Mutating a nanobody against a Fido domain protein

Our target was a Fido domain-containing protein from Candidatus Uhrbacteria.

Target sequence: MIRYLDLEFVRLTIIPVIRNIFEQYHEPVPQYEDDIDGLRKLEGCLERVKFQYYSTLVSKAAALFISINLGHYFSNGNKRLALGVLVTFLVENHVHFLNLSSESYQQLITDLFPYYMVLHEQQLTGLDYGYYHLAVAVADSKRAGMLHETLKQRVEAFILATTDAERANSH

Starting nanobody, numbered sequentially: QVQLQESGGGLVQAGGSLRLSCKASGITRNPHLWTWYRQAPGKERELVALILLAFLKSTVDSVKGRFTISRDNVQNTVYLEMNNLKPEDTAVYYCNAQESLYDGGYWGQGTQVTVSS

The two are predicted to dock like this:
């Protein structure tokens, strides 16, 4: 049985983490709690992935990530929120991340998002490197002209290649 | 079986620094959700820091700017770098690797940090 995140959980656990990151880097702190329309959109996304249209755990995870990353729910902090929700949703469903090298992640990003210039983050390795660049590549997909259904398939492929999600779809 | 081993605690003067480590063994996949908790005598256990990814991490307000959480995915180790320590930071510090934020996960044995005036 898939464990879903609700708005209250995201507001109490994930959003404080994201706000703290912006404060640490002296960036404008996202005003999540004061943006009622943004919160409604986020809740709608969290509820929408429960429907049978999203038939697998990975399809649901990709839908969450893409919708929050690209949906402009908030004025800023959408990429980091999308990552926080994605990672938490996978972890809550007993998904484990494979121990892949930065080079393996780089190759995977290049293969799946060919419009995206491969960037070297000297302070990020492995998992951190891969998911950071996934978030940026997805954010750039509209400018690159990638169709939504293609983007969804590519994000699903990324999740499948970097996790044990296929084996974790039941307890 | 997963086991967590904490190290790096000890006695330090106020204003000093310590670096706590928590190494996971007996795992087949990287733990990717780590927390540090602390418990002072007569107090409830409290969250100190958490890390999901290197850029998705947080510390509680009382230690913000002084404590930094980080992780090493190759060695399955999480760190808590504690600077400008104060007597109120005196506690047993526990590492936790969680499979879910709702569940208890795996705990280390704790390491004592004592900050003297």
């Amino acid at each position: 049985m898939i464990r879903y995140l609700d708005l209250e959980f995201v507001r109490l656990t994930i959003i404080p983490v994201i706000r703290n990151i912006f404060e640490q880097y002296h960036e404008p702190v996202p005003q999540y709690e004061d943006d009622i329309d943004g919160l409604r959109k986020l809740e709608g996304c969290l509820e929408r992935v429960k429907f049978q249209y999203y038939s697998t755990l990975v399809s649901k995870a990709a839908a969450l990530f893409i919708s929050i990353n690209l949906g402009h729910y908030f004025s800023n902090g959408n990429k980091r929120l999308a990552l926080g929700v994605l990672v938490t949703f996978l972890v809550e469903n007993h998904v484990h991340f494979l121990n892949l090298s930065s080079e393996s992640y780089q190759q995977l990003i290049t293969d799946l998002f060919p419009y995206y210039m491969v960037l070297h983050e000297q302070q990020l390795t492995g998992l951190d490197y891969g998911y950071y660049h996934l978030a940026v590549a997805v954010a750039d997909s509209k400018r690159a002209g990638m169709l939504h259904e293609t983007l969804k398939q590519r994000v699903e492929a990324f999740i499948l290649a970097t996790t044990d999600a296929e084996r974790a779809n039941s307890h | 079986q997963v086991q967590l081993q904490e190290s790096g605690g000890g006695l330090v003067q106020a204003g000093g620094s310590l670096r706590l480590s928590c190494k996971a063994s007996g795992i087949t996949r990287n733990p990717h959700l780590w927390t540090w908790y602390r418990q002072a005598p007569g107090k409830e256990r409290e969250l100190v820091a958490l890390i999901l990814l290197a850029f998705l991490k947080s510390t509680v307000d009382s230690v913000k700017g002084r404590f930094t959480i980080s992780r090493d995915n190759v060695q399955n180790t999480v760190y808590l770098e504690m600077n400008n320590l104060k007597p109120e930071d005196t506690a047993v510090y526990y590492c936790n690797a969680q499979e879910s934020l709702y569940d208890g996960g795996y705990w280390g044995q704790g390491t004592q940090v004592t900050v003297s005036s």

Every structure and binding effect here was predicted by computer, and none was measured at the bench.

The first candidate was p.Arg29Gln + p.Leu56Gln. In the binder's CDR1 loop, Arg29 lay against the target's His96 and formed a salt bridge with its Asp164, near its like-charged Arg167. Leu56, in CDR2, touched target Ile21, Arg80 and Leu83. The pair was predicted to impair binding. No reliable pose emerged, so we can only suspect that polar glutamine suited Leu56's largely greasy surroundings poorly.

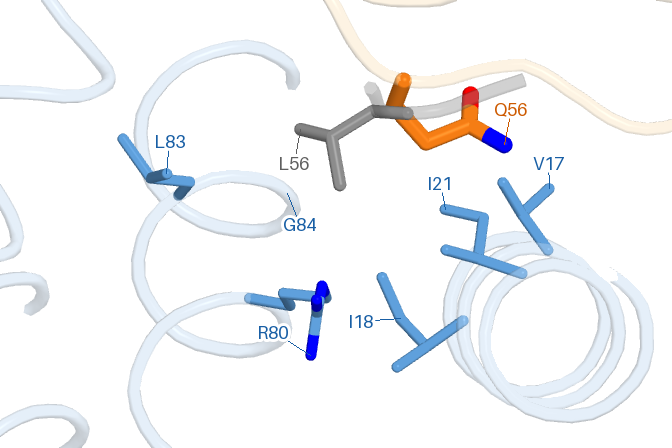
Here p.Leu56Gln is overlaid on the earlier pose near target Ile21, Arg80 and Leu83, with the old side chain gray, the new orange and target residues blue. Only one of the repeated predictions is pictured each time, with dashes for its possible hydrogen bonds; a bond that most other predictions lack is treated as absent in the text.

Next came p.Arg29Ile + p.Asn30Tyr, replacing that same arginine and a neighbor that grazed target Phe97 and Asn99. Predicted affinity was lower. The nanobody could not be placed with confidence, leaving no contacts to explain why.

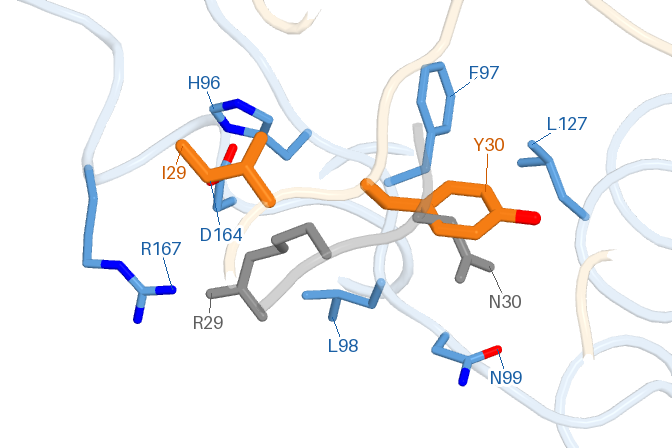
The earlier pose frames p.Arg29Ile + p.Asn30Tyr beside target His96, Phe97, Asn99 and Asp164.

With p.Arg29Phe + p.Leu56Met, we returned to the arginine paired with target Asp164 and the leucine beside target Ile21. This candidate was predicted to improve binding greatly and became the incumbent, the design on which further mutations were made. Phe29 settled against target Phe97 and Leu127, Met56 kept leucine's partners, and binder Asn30 gained hydrogen bonds to the target backbone. Trading a mixed charge environment for hydrophobic packing may have helped, as may methionine's flexibility.

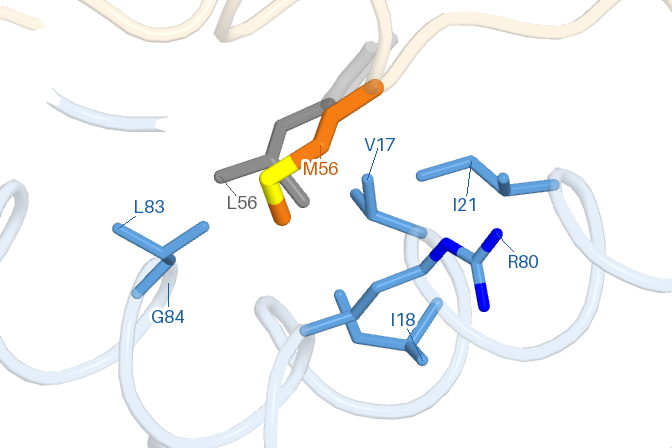
We see p.Leu56Met among target Ile21, Arg80 and Leu83.

Then p.Thr28Gln + p.Leu53Phe + p.Tyr102Arg changed all three binding loops. Thr28 had hydrogen-bonded to target His96, Leu53 had skimmed target Leu127 and Asp128, and Tyr102 had rested on target Arg3, Phe9 and Glu92. The calculation favored the trio, and it was carried forward. Gln28 scarcely reached His96, but Phe53 met target Leu83, Val87, Leu127 and Tyr131. Arg102 hydrogen-bonded to the backbone of target Tyr4, despite Arg3's nearby positive charge. The ring plausibly filled an underused hydrophobic patch, though its contribution was not isolated.

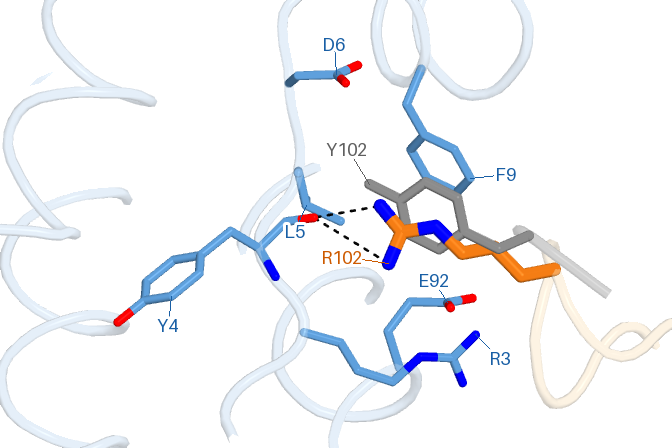
This view places p.Tyr102Arg beside target Arg3, Tyr4, Phe9 and Glu92.

Now consider p.Phe53Ile + p.Phe55Leu + p.Thr59Ser, all in CDR2. Phe53 covered that patch, Phe55 contacted target Leu83, Leu124, Asp128 and Tyr132, and Thr59's backbone bonded to target Gln24. The combination was predicted to be harmful. Ile53 lacked the Tyr131 contact, Leu55 moved toward target Ile21 and Arg80, and Ser59 had no lasting partner. Perhaps smaller aliphatic groups could not seat the loop as the rings had.

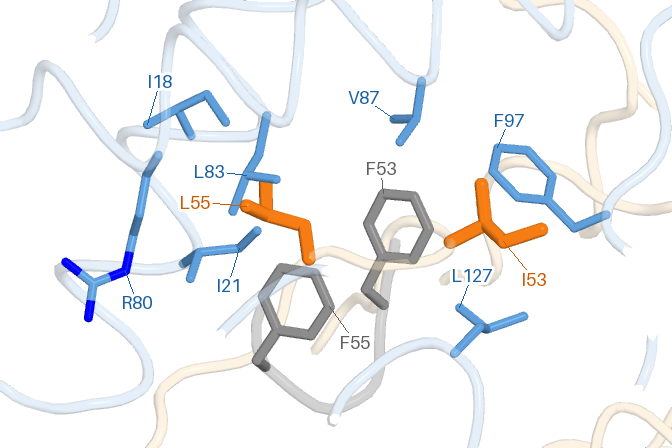
With the old binder overlaid on the new pose, p.Phe53Ile + p.Phe55Leu appears near target Ile21, Leu83, Val87 and Leu127.

In p.Phe55Tyr + p.Ser58Gly, the ring beside target Tyr132 received a hydroxyl. The serine being replaced had bonded to the backbone of target Asn20 and touched target Ile21 and Gln24. Predicted affinity was far lower. Tyr55 kept its neighbors and added hydrogen bonds to the backbones of target Asp128 and Tyr132, but Gly58 hardly engaged, and CDR3 lost bonds to target Glu92 and Tyr4. Those losses may have outweighed the new bonds.

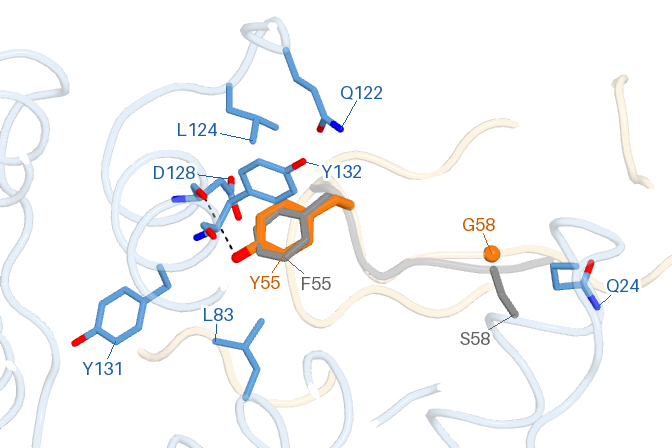
Target Gln24, Leu83, Asp128 and Tyr132 accompany p.Phe55Tyr + p.Ser58Gly.

The next candidate was p.Gln28Glu + p.Phe29Trp + p.Ser58Pro. Gln28 had brushed target His96, Phe29 had leaned on target Leu127, and Ser58 had its bond to target Asn20. It was disfavored by the calculation. Trp29 lay against His96 instead, while Glu28 and Pro58 made no consistent contact. Proline, like glycine, lacks serine's hydroxyl, which could have been part of the cost.

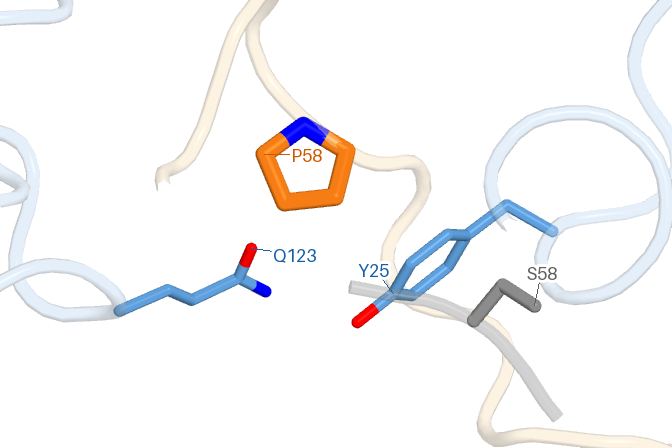
Here is p.Ser58Pro with target Tyr25 and Gln123, the old binder overlaid on the new pose.

What about p.Leu33Ile + p.Leu50Lys + p.Arg102Tyr? Leu33 in CDR1 sat on target Val17, Leu50 in CDR2 on target Asn20 and Ile21, and Arg102 in CDR3 reached target Tyr4 and Phe9. The set was predicted to be severely damaging. Ile33 and Tyr102 made only glancing contact, and Lys50 lay against Val17. A charge beside that hydrophobic residue was possibly costly, along with the looser packing.

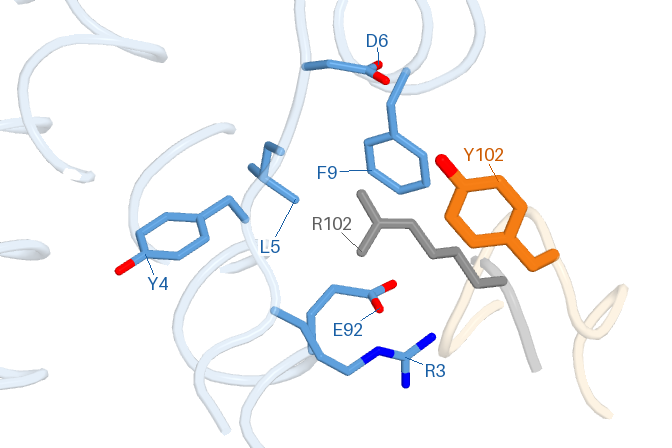
Around p.Arg102Tyr are target Arg3, Tyr4, Phe9 and Glu92.

Then came p.Leu50Arg + p.Phe55Leu, changing the leucine on target Asn20 and Ile21 and the ring by target Leu124 and Tyr132. The calculation strongly disfavored it and gave no dependable pose. Added charge and a missing ring were both plausible causes.

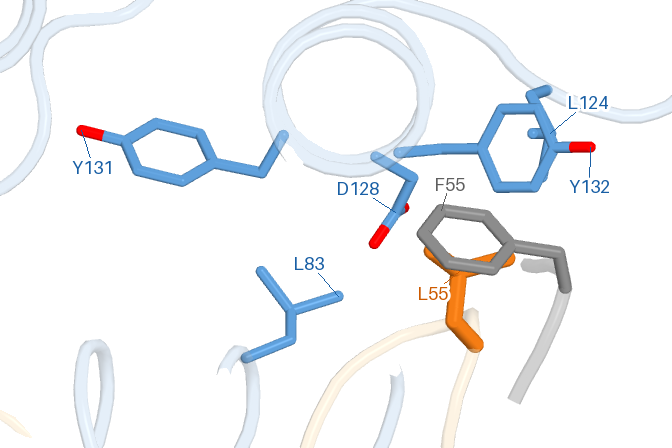
The close-up shows p.Phe55Leu with target Leu83, Leu124, Asp128 and Tyr132.

Take p.Gln28Asn + p.Leu101Phe. Gln28 had little hold on target His96, while Leu101 in CDR3 touched target Phe9 and Thr13 and bonded through its backbone to target Glu92. The pair was predicted to be advantageous and became the incumbent. Asn28 rested on His96 and hydrogen-bonded to it through its own backbone. Phe101 kept leucine's contacts and also reached target Thr88. A closer fit in either loop could have explained the gain.

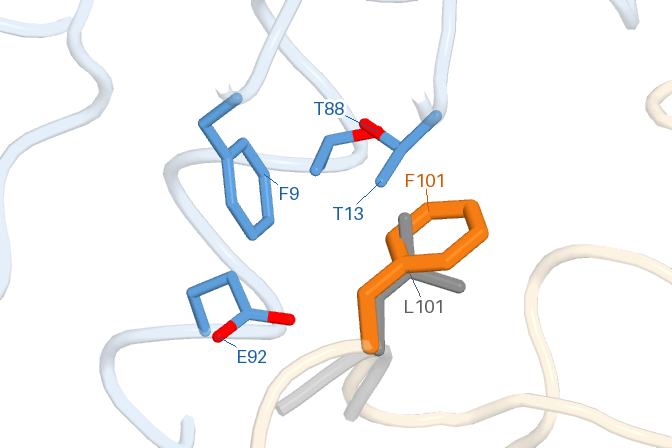
Target Phe9, Thr13, Thr88 and Glu92 surround p.Leu101Phe.

That brought us to p.Leu52Ser + p.Ala54Asp + p.Ser100Arg. Leu52 grazed target Gly84, Ala54 nestled against target Asp128 with a backbone hydrogen bond, and Ser100 bonded to target Glu92. These mutations were predicted to impair binding sharply. Without a trustworthy pose, repulsion between the new aspartate and Asp128 remained only a reasonable guess.

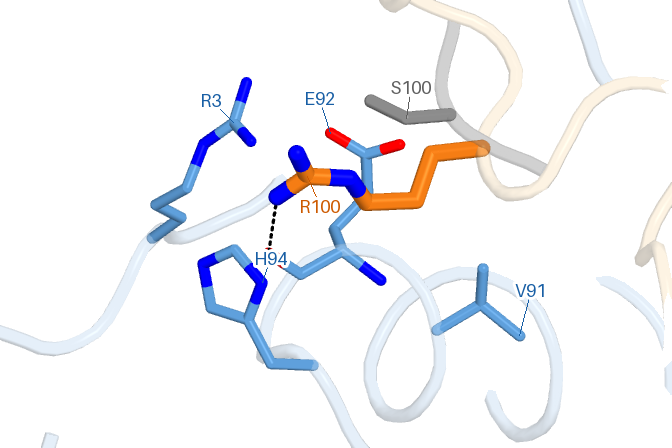
We see p.Ser100Arg near target Arg3, Val91 and Glu92.

In p.Phe53Thr + p.Met56Trp, one CDR2 side chain shrank and another grew. Phe53 had covered target Val87, Leu127, Asp128 and Tyr131, and Met56 had touched target Ile21, Arg80 and Leu83. Predicted affinity was much lower. Thr53 bonded to Asp128 but missed Val87 and Tyr131, while Trp56 shifted toward target Ile14, Val17 and Ile18, and CDR1 lost contacts. Reduced coverage at one site and extra bulk at the other may have unsettled the fit.

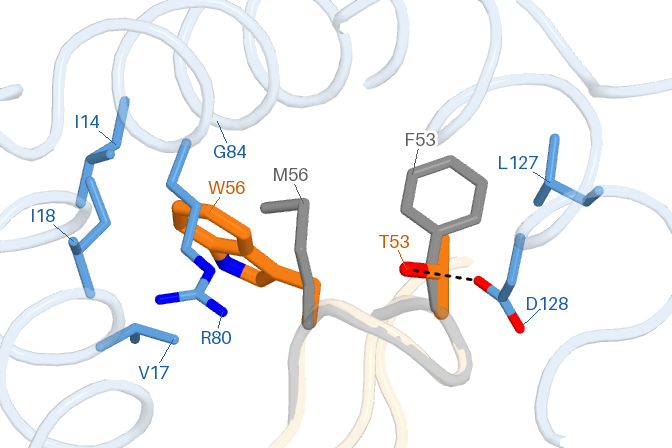
The old binder is overlaid on the new pose for p.Phe53Thr + p.Met56Trp, near target Val17, Ile18, Leu127 and Asp128.

Next, p.Lys57Ser + p.Glu99Leu removed two charges. Lys57 in CDR2 had skimmed target Ile21 and Gln24, and Glu99 in CDR3 had brushed target Val91, Glu92 and His96. The pair was predicted to be harmless but offered no clear gain, so the incumbent stayed. Both replacements also made only faint contact, which probably explained the indifference.

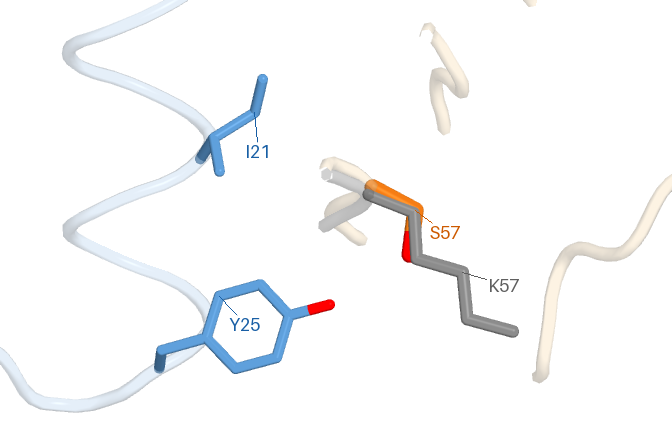
Target Ile21 and Tyr25 are drawn with p.Lys57Ser.

Within CDR3, we then had p.Ser100Pro + p.Arg102Lys + p.Asp103Ser. Ser100 had hydrogen-bonded to target Glu92, Arg102 had a salt bridge to it and a bond to target Tyr4, and Asp103 had paired with target Arg3. Predicted affinity was essentially unchanged, and the incumbent remained. Those polar links vanished, while Pro100 met target Val87 and binder Phe29 and Asn30 gained contacts. The gains may have compensated, or the links may have been worth little in competition with water.

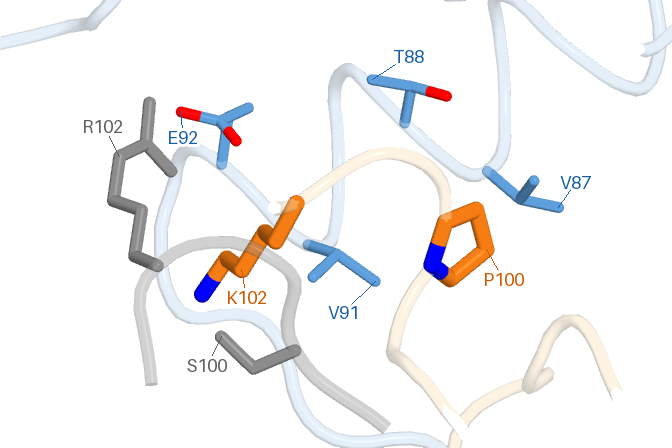
Here p.Ser100Pro + p.Arg102Lys appears with target Val87, Val91 and Glu92, the old binder overlaid on the new pose.

The candidate p.Leu50Trp + p.Phe53Gly enlarged the residue on target Asn20 and Ile21 and removed the ring on target Val87 and Tyr131. It was predicted to be very harmful. No convincing pose was found, so crowding at binder position 50 and an emptied patch at 53 were only inferences.

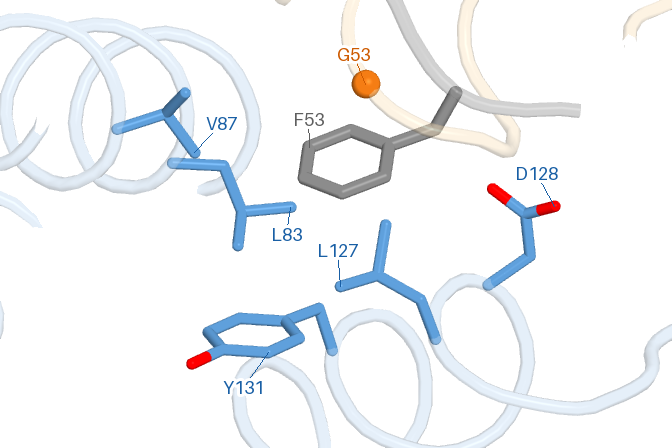
Overlaid on the earlier pose, p.Phe53Gly faces target Val87, Leu127 and Tyr131.

With p.Leu33Ile + p.Leu50Ile, the leucines on target Val17, Asn20 and Ile21 became their isomers. The calculation disfavored the exchange. The pose shifted, both isoleucines were left with marginal contact, and binder Asn28 lost target His96. Branching nearer the backbone may have fitted this helix less well, despite similar hydrophobicity.

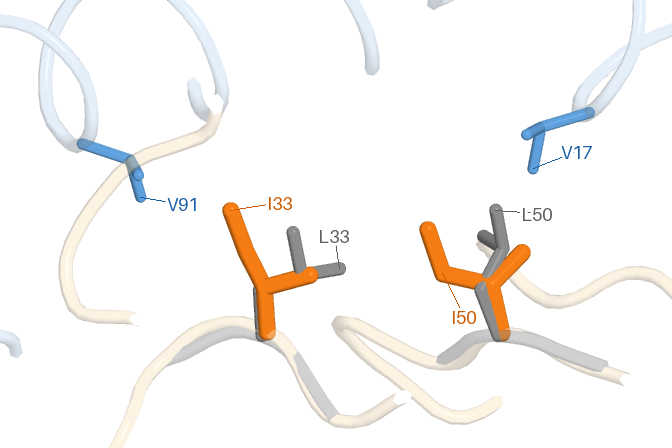
Target Val17 and Val91 accompany p.Leu33Ile + p.Leu50Ile, with the old binder overlaid on the new pose.

Consider also p.Met56Phe + p.Lys57Ser, changing the methionine on target Ile21, Arg80 and Leu83 and the lysine that skimmed target Gln24. This was predicted to impair binding. Phe56 gained target Ile18 but lost Leu83, and Ser57 bonded to target Tyr25. Because that serine had been tolerated in another pairing, the rigid ring was the likelier cause.

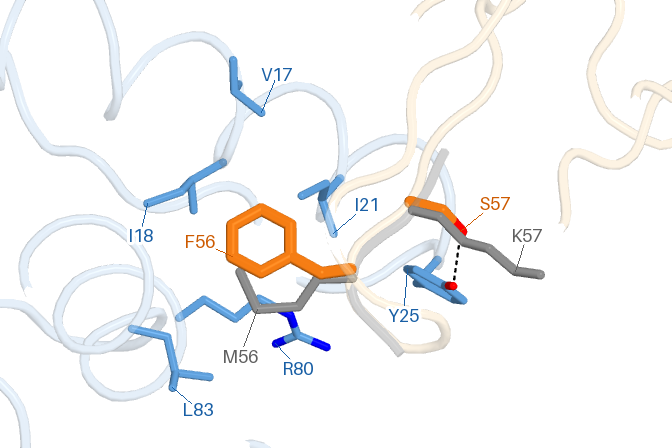
With the old binder overlaid on the new pose, p.Met56Phe + p.Lys57Ser sits near target Ile18, Tyr25, Arg80 and Leu83.

The best design overall therefore carried p.Thr28Asn + p.Arg29Phe + p.Leu53Phe + p.Leu56Met + p.Leu101Phe + p.Tyr102Arg. Its predicted affinity was far higher than the starting nanobody's, and its interface was modelled with confidence.

Final sequence: QVQLQESGGGLVQAGGSLRLSCKASGINFNPHLWTWYRQAPGKERELVALILFAFMKSTVDSVKGRFTISRDNVQNTVYLEMNNLKPEDTAVYYCNAQESFRDGGYWGQGTQVTVSS

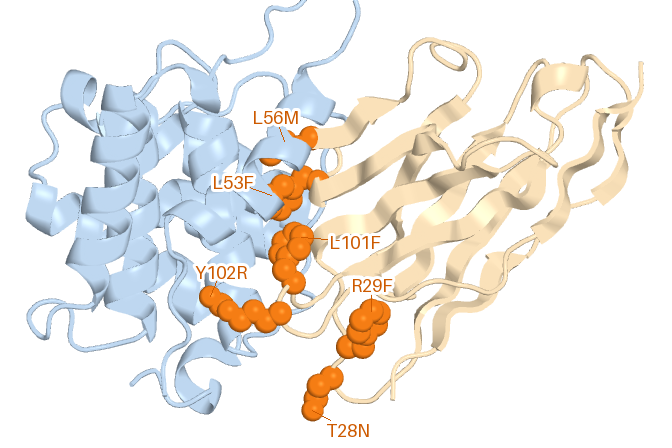
The whole final complex has the target pale blue, the binder pale orange and side chains differing from the start as orange spheres.

So what did this target want? Mutations always came in groups, so the lessons for single positions were tentative. The predictions favored a hydrophobic center in CDR2, with Phe53 over target Val87, Leu127 and Tyr131, Phe55 against target Leu83, Leu124 and Tyr132, and flexible Met56 by target Ile21 and Arg80. Around it they favored leucines at binder positions 33 and 50, small, uncharged Ala54 beside target Asp128, and serine at 58.

In the binder's other loops, the favored combinations included Asn28 by target His96, phenylalanine at 29, and Phe101 against target Phe9, Thr13 and Thr88. Binder positions 57 and 99 appeared forgiving, as did 100, 102 and 103 when changed together with 102 kept positive. The predictions argued against candidates that shrank the rings at 53 or 55, put tyrosine at 55, placed charge or bulk at 50, set an aromatic ring at 56, or brought an acid up against the target's Asp128.